# Fitting a nanobody to a DUF2500 family protein

This site asks a binder to cover greasy patches without stranding the polar groups between them. On the target, a DUF2500 family protein from Lachnospiraceae, isoleucine, valine, proline and methionine lie among glutamines, asparagines, acidic residues and lysines. The structures and outcomes below all come from computational prediction, with nothing measured at the bench.

Target sequence: MTICYIYVSFIISKIKKKEGKIMKLTMNANYLNRESKPGIKDPNKINYTVLFMQGTDTVTLYTTEQVFNNLEIVPPMTECKVSLDYNSQYRSLRLMDVQPIKK

Starting nanobody: EVQLVESGGGLVQAGGSLRLSCAASGSDLSDSNNRWYRQAPGKQRELVASIWTNGVALYVDSVKGRFTISRDNAENTLYLQMNSLKPEDTAVYYCWDFDPKYTYKSYWGQGTQVTVSS

Numbering runs sequentially along each chain, without an antibody scheme. Initially, the binder's CDR2 lies across target Ile73, Val74 and the stretch from Val98 to Lys102. CDR1 reaches target Asn70 and Asp97, while CDR3 meets Lys24, Gln66, Met96 and Asp97. Each step is built on and compared with the parent, meaning the best design so far.

## Step 1: G55S

Predicted binding after G55S is about the same. Binder Gly55, in CDR2, only grazes target Lys102, and serine finds no lasting partner. A small side chain seems tolerated here but adds nothing, so the starting design remains the parent.

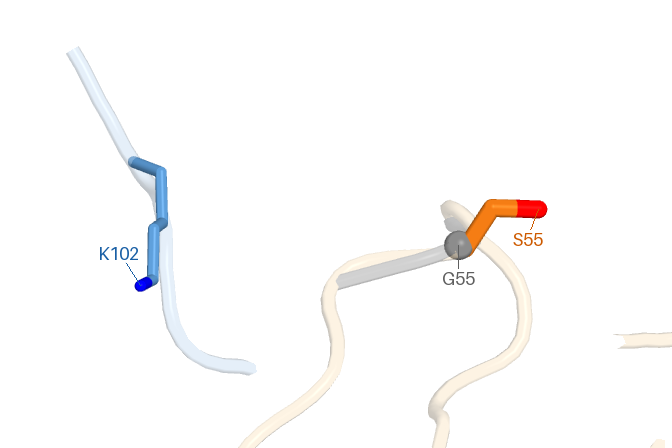
G55S near target Lys102, with the old residue in gray, the new side chain in orange and the target in blue. In every panel, a dashed line is a polar contact in that particular model; the text follows the consensus of the predictions, so the two can differ.

## Step 2: N54Y

N54Y is predicted to be strongly affinity-enhancing. In CDR2, binder Asn54 hydrogen-bonds to target Gln99 and the backbone of target Pro100. Tyrosine gives up those bonds and packs against target Lys81, Gln99 and Ile101, whose carbon-rich portions plausibly suit a broad ring.

The neighbors adjust too. Binder Asn33 switches its hydrogen bond from target Asp97 to Gln99, and binder Thr53 adds packing and a backbone hydrogen bond to Gln99. Binder Arg35 and Trp52 lose packing on target Asn70 and Ile73, respectively. This variant becomes the parent.

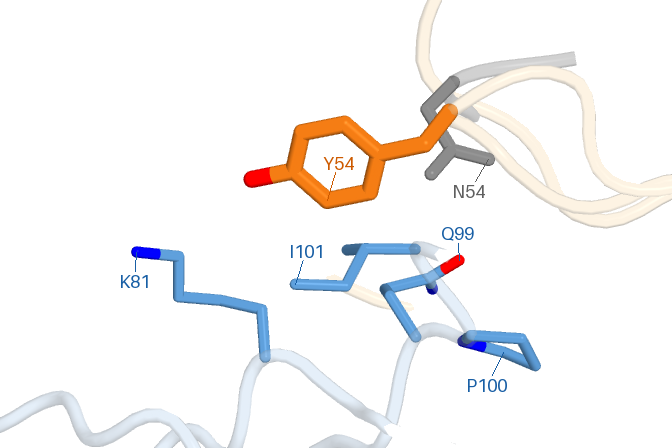
N54Y beside target Lys81, Gln99, Pro100 and Ile101.

## Step 3: Y104G

For Y104G, the computed verdict is strongly unfavorable. Binder Tyr104, in CDR3, rests on target Met96, and glycine keeps no stable contact. Aromatic rings pair well with methionine, so the lost packing is a likely cause, perhaps compounded by a floppier loop. Tyr104 stays.

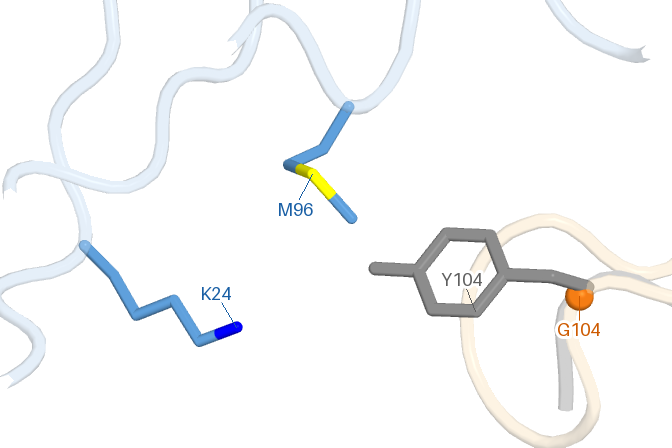
Y104G with target Lys24 and Met96.

## Step 4: N33A, T53I and L58N

With N33A, T53I and L58N, modelled binding is severely impaired. In the parent, binder Asn33 and Thr53 hydrogen-bond to target Gln99, while binder Leu58 covers target Ile73, Val74 and Pro75. The substitutions remove polar side chains from a polar partner and put an amide on a greasy patch. No reliable pose emerges, the blame cannot be divided, and none is kept.

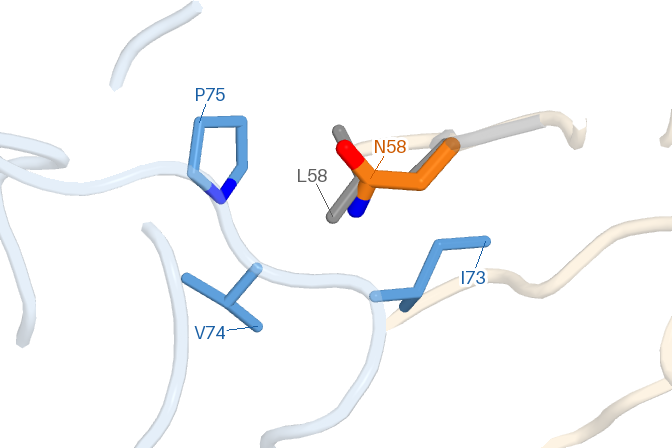
L58N laid onto the parent's pose, near target Ile73, Val74 and Pro75.

## Step 5: Y54R

Y54R gives a much looser predicted binder than the parent. Arginine still packs on target Gln99, but loses the tyrosine's packing on Lys81 and Ile101 and brings a positive charge close to Lys81. Repulsion and reduced coverage probably both contribute. Binder Leu58 also loses target Pro75, and new contacts from binder Arg35 and Trp52 do not compensate. Tyr54 stays.

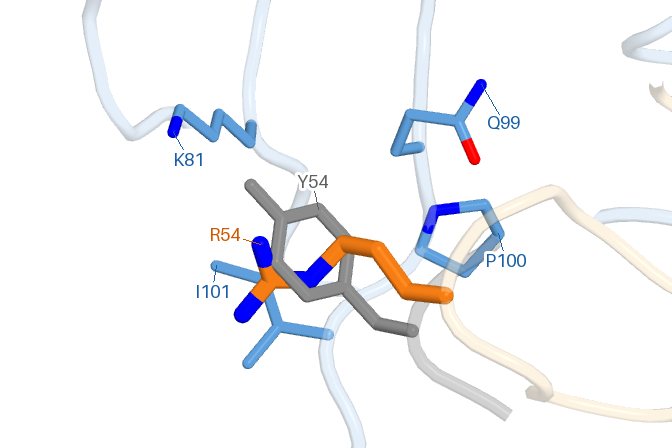
Y54R among target Lys81, Gln99, Pro100 and Ile101.

## Step 6: T53P, A57I and F98Y

Given T53P, A57I and F98Y, the nanobody is expected to bind far worse. In the parent, the backbones of binder Thr53 and Ala57 hydrogen-bond to target Gln99 and Lys103, respectively, and binder Phe98 packs on target Gln66. Proline lacks a backbone NH and could distort CDR2, but that is a guess, with three changes and no trustworthy pose. The parent stands.

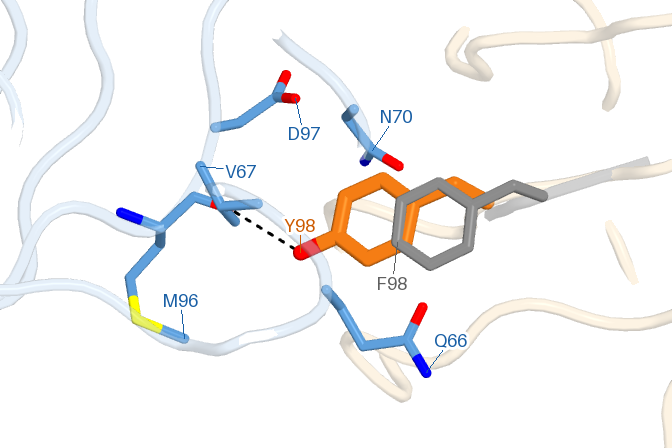
F98Y with target Gln66, Val67, Asn70, Met96 and Asp97.

## Step 7: S50A

Predicted binding after S50A is weaker. Binder Ser50, at the base of CDR2, only brushes target Ile73, and alanine does the same. The contacts do not explain the loss. Serine is retained.

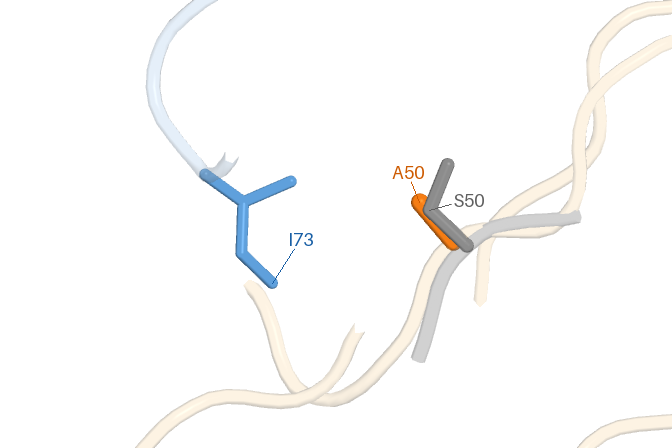
S50A next to target Ile73.

## Step 8: P100L

P100L is predicted to be strongly affinity-reducing. The binder's Pro100, in CDR3, makes only glancing contact with target Met96, Asp97 and Gln99, yet leucine leaves the complex without a dependable pose. Proline may matter by holding the loop in shape or by fitting a tight space. It stays.

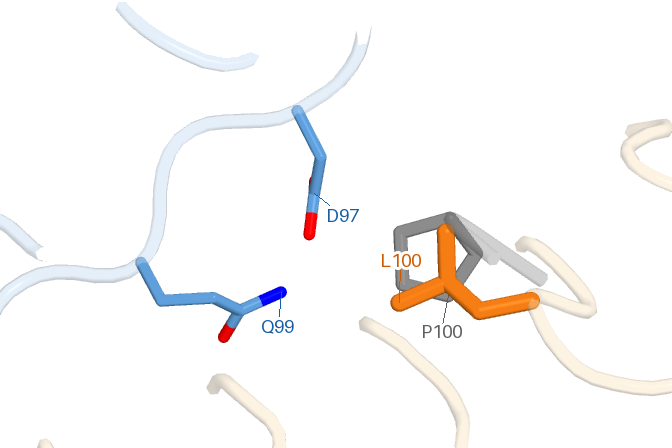
Binder P100L near target Asp97 and Gln99.

## Step 9: L58S

The computed verdict on L58S is strongly unfavorable. Binder Leu58 covers target Ile73, Val74 and Pro75, and with serine the model cannot place the binder confidently. A short, polar side chain presumably leaves this hydrophobic patch uncovered, which would also fit step 4. The parent is unchanged.

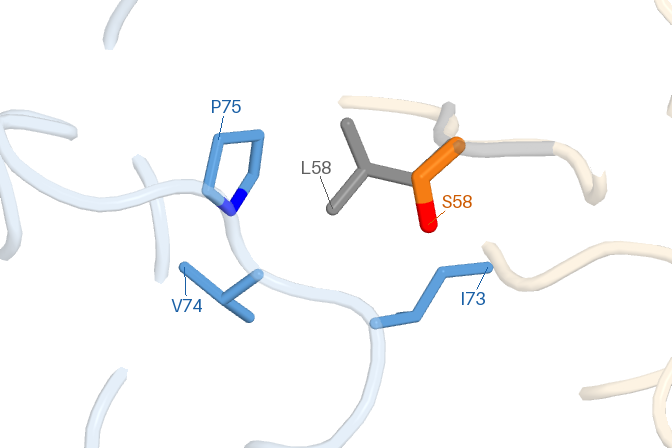
L58S overlaid on the parent's pose, beside target Ile73, Val74 and Pro75.

## Step 10: Y54S, L58I and Y59F

Under Y54S, L58I and Y59F, modelled binding is greatly impaired. Binder Ser54 hydrogen-bonds to the backbone of target Pro100, as the original asparagine does, but loses the ring's packing on Lys81, Gln99 and Ile101. Binder Ile58 keeps leucine's partners, and Phe59 skims target Ile73 just as tyrosine does.

Binder Arg35 and Trp52 also shift their contacts. The missing ring at 54 is the likeliest cause, although this step does not isolate it. All three substitutions are dropped.

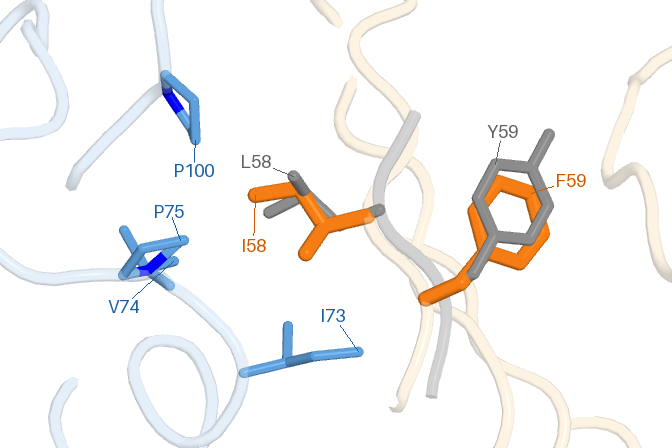
L58I and Y59F with target Ile73, Val74, Pro75 and Pro100.

## Step 11: Y59I and F98L

Y59I with F98L yields a far looser predicted binder than the parent. Binder Tyr59 sits at the edge of target Ile73, and binder Phe98 lies against target Gln66. Both rings become branched aliphatic side chains, and no convincing pose results. Losing a flat surface against the glutamine could matter, as could disturbing support for CDR2. Neither substitution is kept.

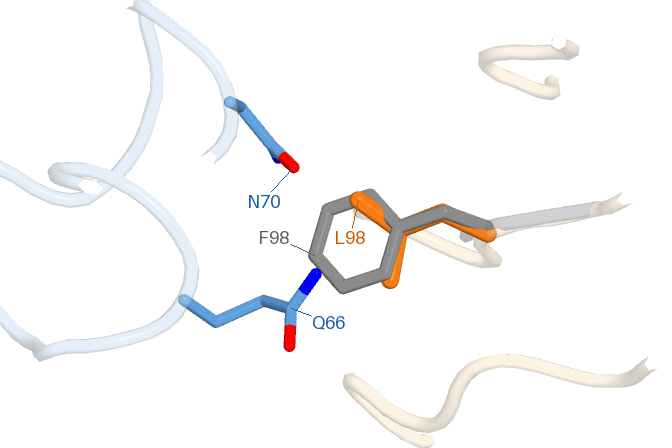
F98L placed on the parent's pose, near target Gln66 and Asn70.

## Step 12: L58M and S106H

Given L58M and S106H, the nanobody is expected to bind better. Binder Met58 keeps leucine's contacts with target Ile73, Val74 and Pro75 and also reaches target Pro100, as suits a longer, flexible hydrophobic chain. In CDR3, Ser106 has no steady partner in the parent, whereas histidine hydrogen-bonds to target Gln66. Either or both could supply the gain, and the pair enters the new parent.

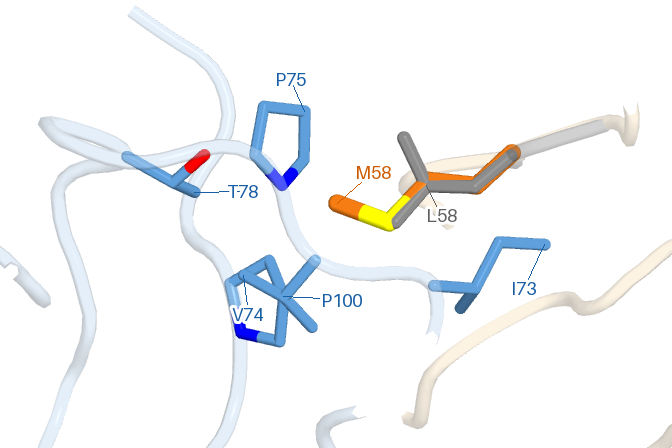
L58M among target Ile73, Val74, Pro75, Thr78 and Pro100.

## Step 13: M58A and P100Y

Predicted binding after M58A and P100Y is much weaker. Binder Ala58 reaches only target Ile73, giving up Val74, Pro75 and Pro100. Binder Tyr100 keeps proline's packing on target Asp97 and adds hydrogen bonds to Asp97 and Gln99, but binder Tyr104 comes off target Met96.

Binder Arg35 and Trp52 also gain hydrogen bonds to the target backbone. The added polar contacts apparently cannot repay the lost packing, though the two substitutions cannot be separated. The parent stands.

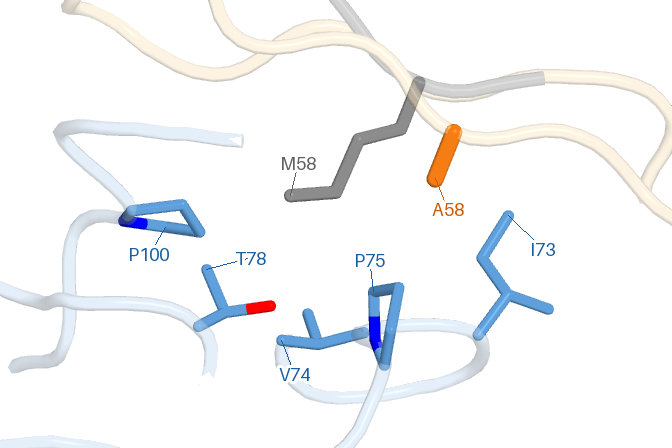
M58A with target Ile73, Val74, Pro75, Thr78 and Pro100.

## Step 14: T53I

T53I is predicted to be roughly affinity-neutral. Binder Ile53 loses threonine's side-chain hydrogen bond to target Gln99 but keeps the backbone bond and the packing. Both residues are β-branched, so shape may count for more than the hydroxyl. This also suggests that T53I alone does not explain step 4, although the parent differs. Thr53 stays.

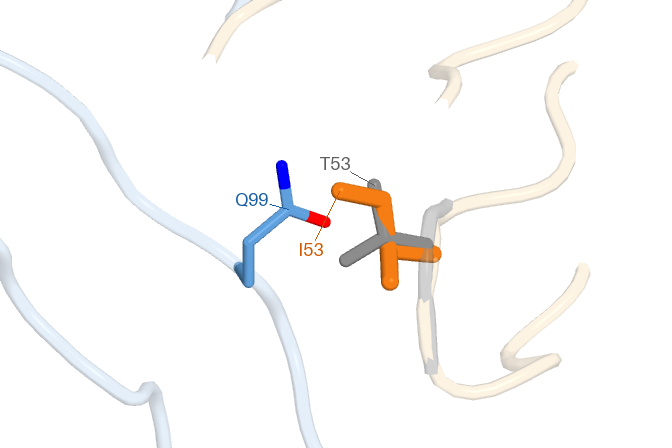
T53I against target Gln99.

## Step 15: S30K, N33T and F98Y

For S30K, N33T and F98Y together, the computed verdict is favorable. In CDR1, neither serine nor lysine at 30 holds a target contact, and Thr33 preserves asparagine's hydrogen bond to target Gln99. Binder Tyr98 packs on target Gln66, as phenylalanine does.

Elsewhere, binder Trp52 gains packing on Gln99 and His106 on Gln66, while Ser50 eases off target Ile73. A snugger fit around the two glutamines may explain the gain, but no single substitution can claim it. All three pass into the new parent.

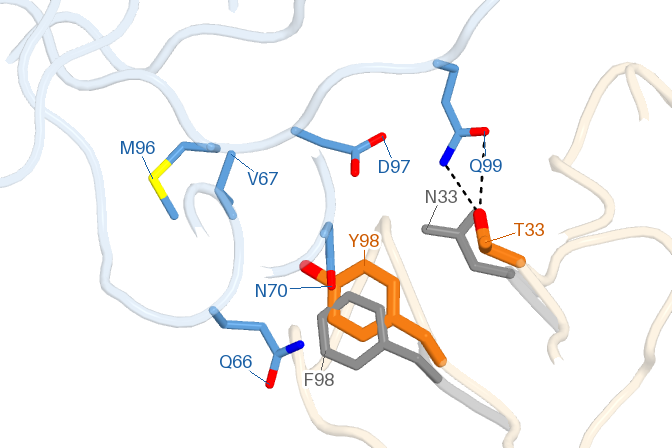
N33T and F98Y with target Gln66, Asn70, Asp97 and Gln99.

## Step 16: R35M

Under R35M, modelled binding is heavily impaired. Binder Arg35 packs on target Asn70 and hydrogen-bonds to its backbone. Methionine keeps the packing but loses the bond, which suggests that the guanidinium group matters as well as the reach. Arg35 stays.

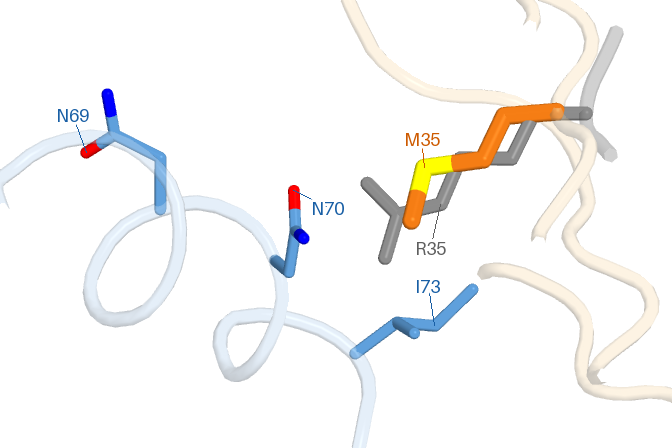
R35M near target Asn69, Asn70 and Ile73.

## Step 17: Y54R, G55L and Y59K

Y54R, G55L and Y59K make a much looser predicted binder than the parent, with no credible pose. The parent's Tyr54 packs on target Lys81 and Gln99, while its Gly55 and Tyr59 lightly touch target Lys102 and Ile73, respectively. Y54R is costly alone in step 5 and may suffice here, so little can be concluded about the other two. None is kept.

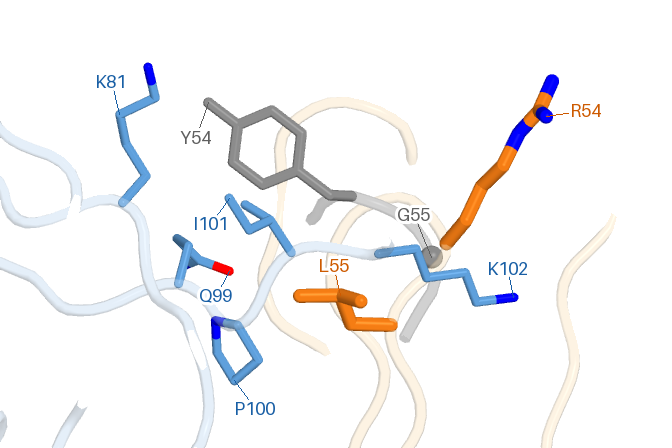
Y54R and G55L laid onto the parent's pose, near target Lys81, Gln99, Ile101 and Lys102.

## Step 18: W52T

Given W52T, the nanobody is expected to bind far worse. Binder Trp52, in CDR2, spans target Asn70, Val74, Gln99 and Pro100, bridging two segments of the site. Threonine is probably too small to do that, and the predicted pose becomes unreliable. Trp52 stays.

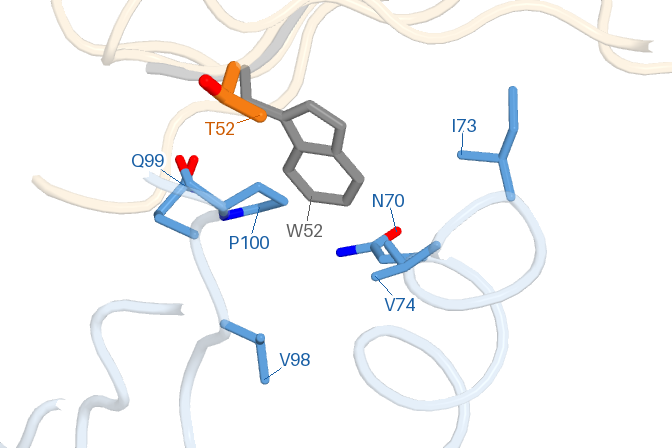
W52T on the parent's pose, with target Asn70, Val74, Gln99 and Pro100.

## Step 19: S50Y

Predicted binding after S50Y is far weaker. Binder Ser50 only just meets target Ile73, and tyrosine yields no well-defined pose. Crowding is possible, but alanine also loses ground here, so size cannot be the whole explanation. Serine may have a structural role within the binder, and it stays.

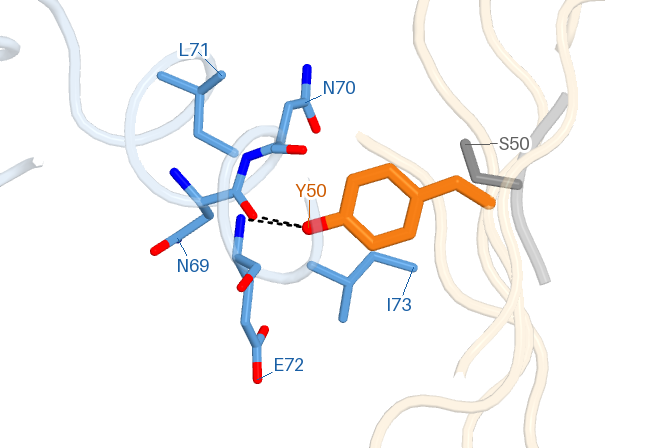
S50Y near target Asn69, Asn70, Leu71, Glu72 and Ile73.

## The resulting design

The best design is the one from step 15, carrying S30K, N33T, N54Y, L58M, F98Y and S106H. Its interface is confidently modelled, and it is predicted to bind far better than the starting nanobody.

Final sequence: EVQLVESGGGLVQAGGSLRLSCAASGSDLKDSTNRWYRQAPGKQRELVASIWTYGVAMYVDSVKGRFTISRDNAENTLYLQMNSLKPEDTAVYYCWDYDPKYTYKHYWGQGTQVTVSS

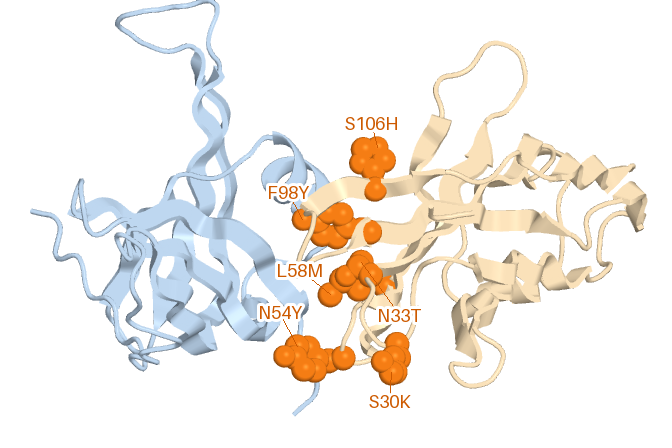
The final complex, with the target in pale blue, the binder in pale orange and the side chains that differ from the start as orange spheres.

## What this target wants

The predictions favor broad packing from CDR2: tryptophan at binder position 52 to bridge the site, tyrosine at 54 against target Lys81 and Gln99, and a sizable hydrophobic residue at 58 over target Ile73, Val74 and Pro75. Methionine fills that last role in the best design, though its gain is not separated from that of His106.

Around this core, they favor binder Arg35 bonding to the backbone of target Asn70 and binder Tyr104 on target Met96. Target Gln66 is served by an aromatic ring at binder 98 and histidine at 106. Target Gln99 takes a hydrogen bond from asparagine or threonine at binder 33, and accepts either threonine or isoleucine at 53.

The predictions disfavor positive charge near target Lys81, small residues at binder 52, 54, 58 or 104, and the tested replacements for binder Ser50 and Pro100, despite their modest contacts. They also disfavor giving up packing in exchange for extra hydrogen bonds.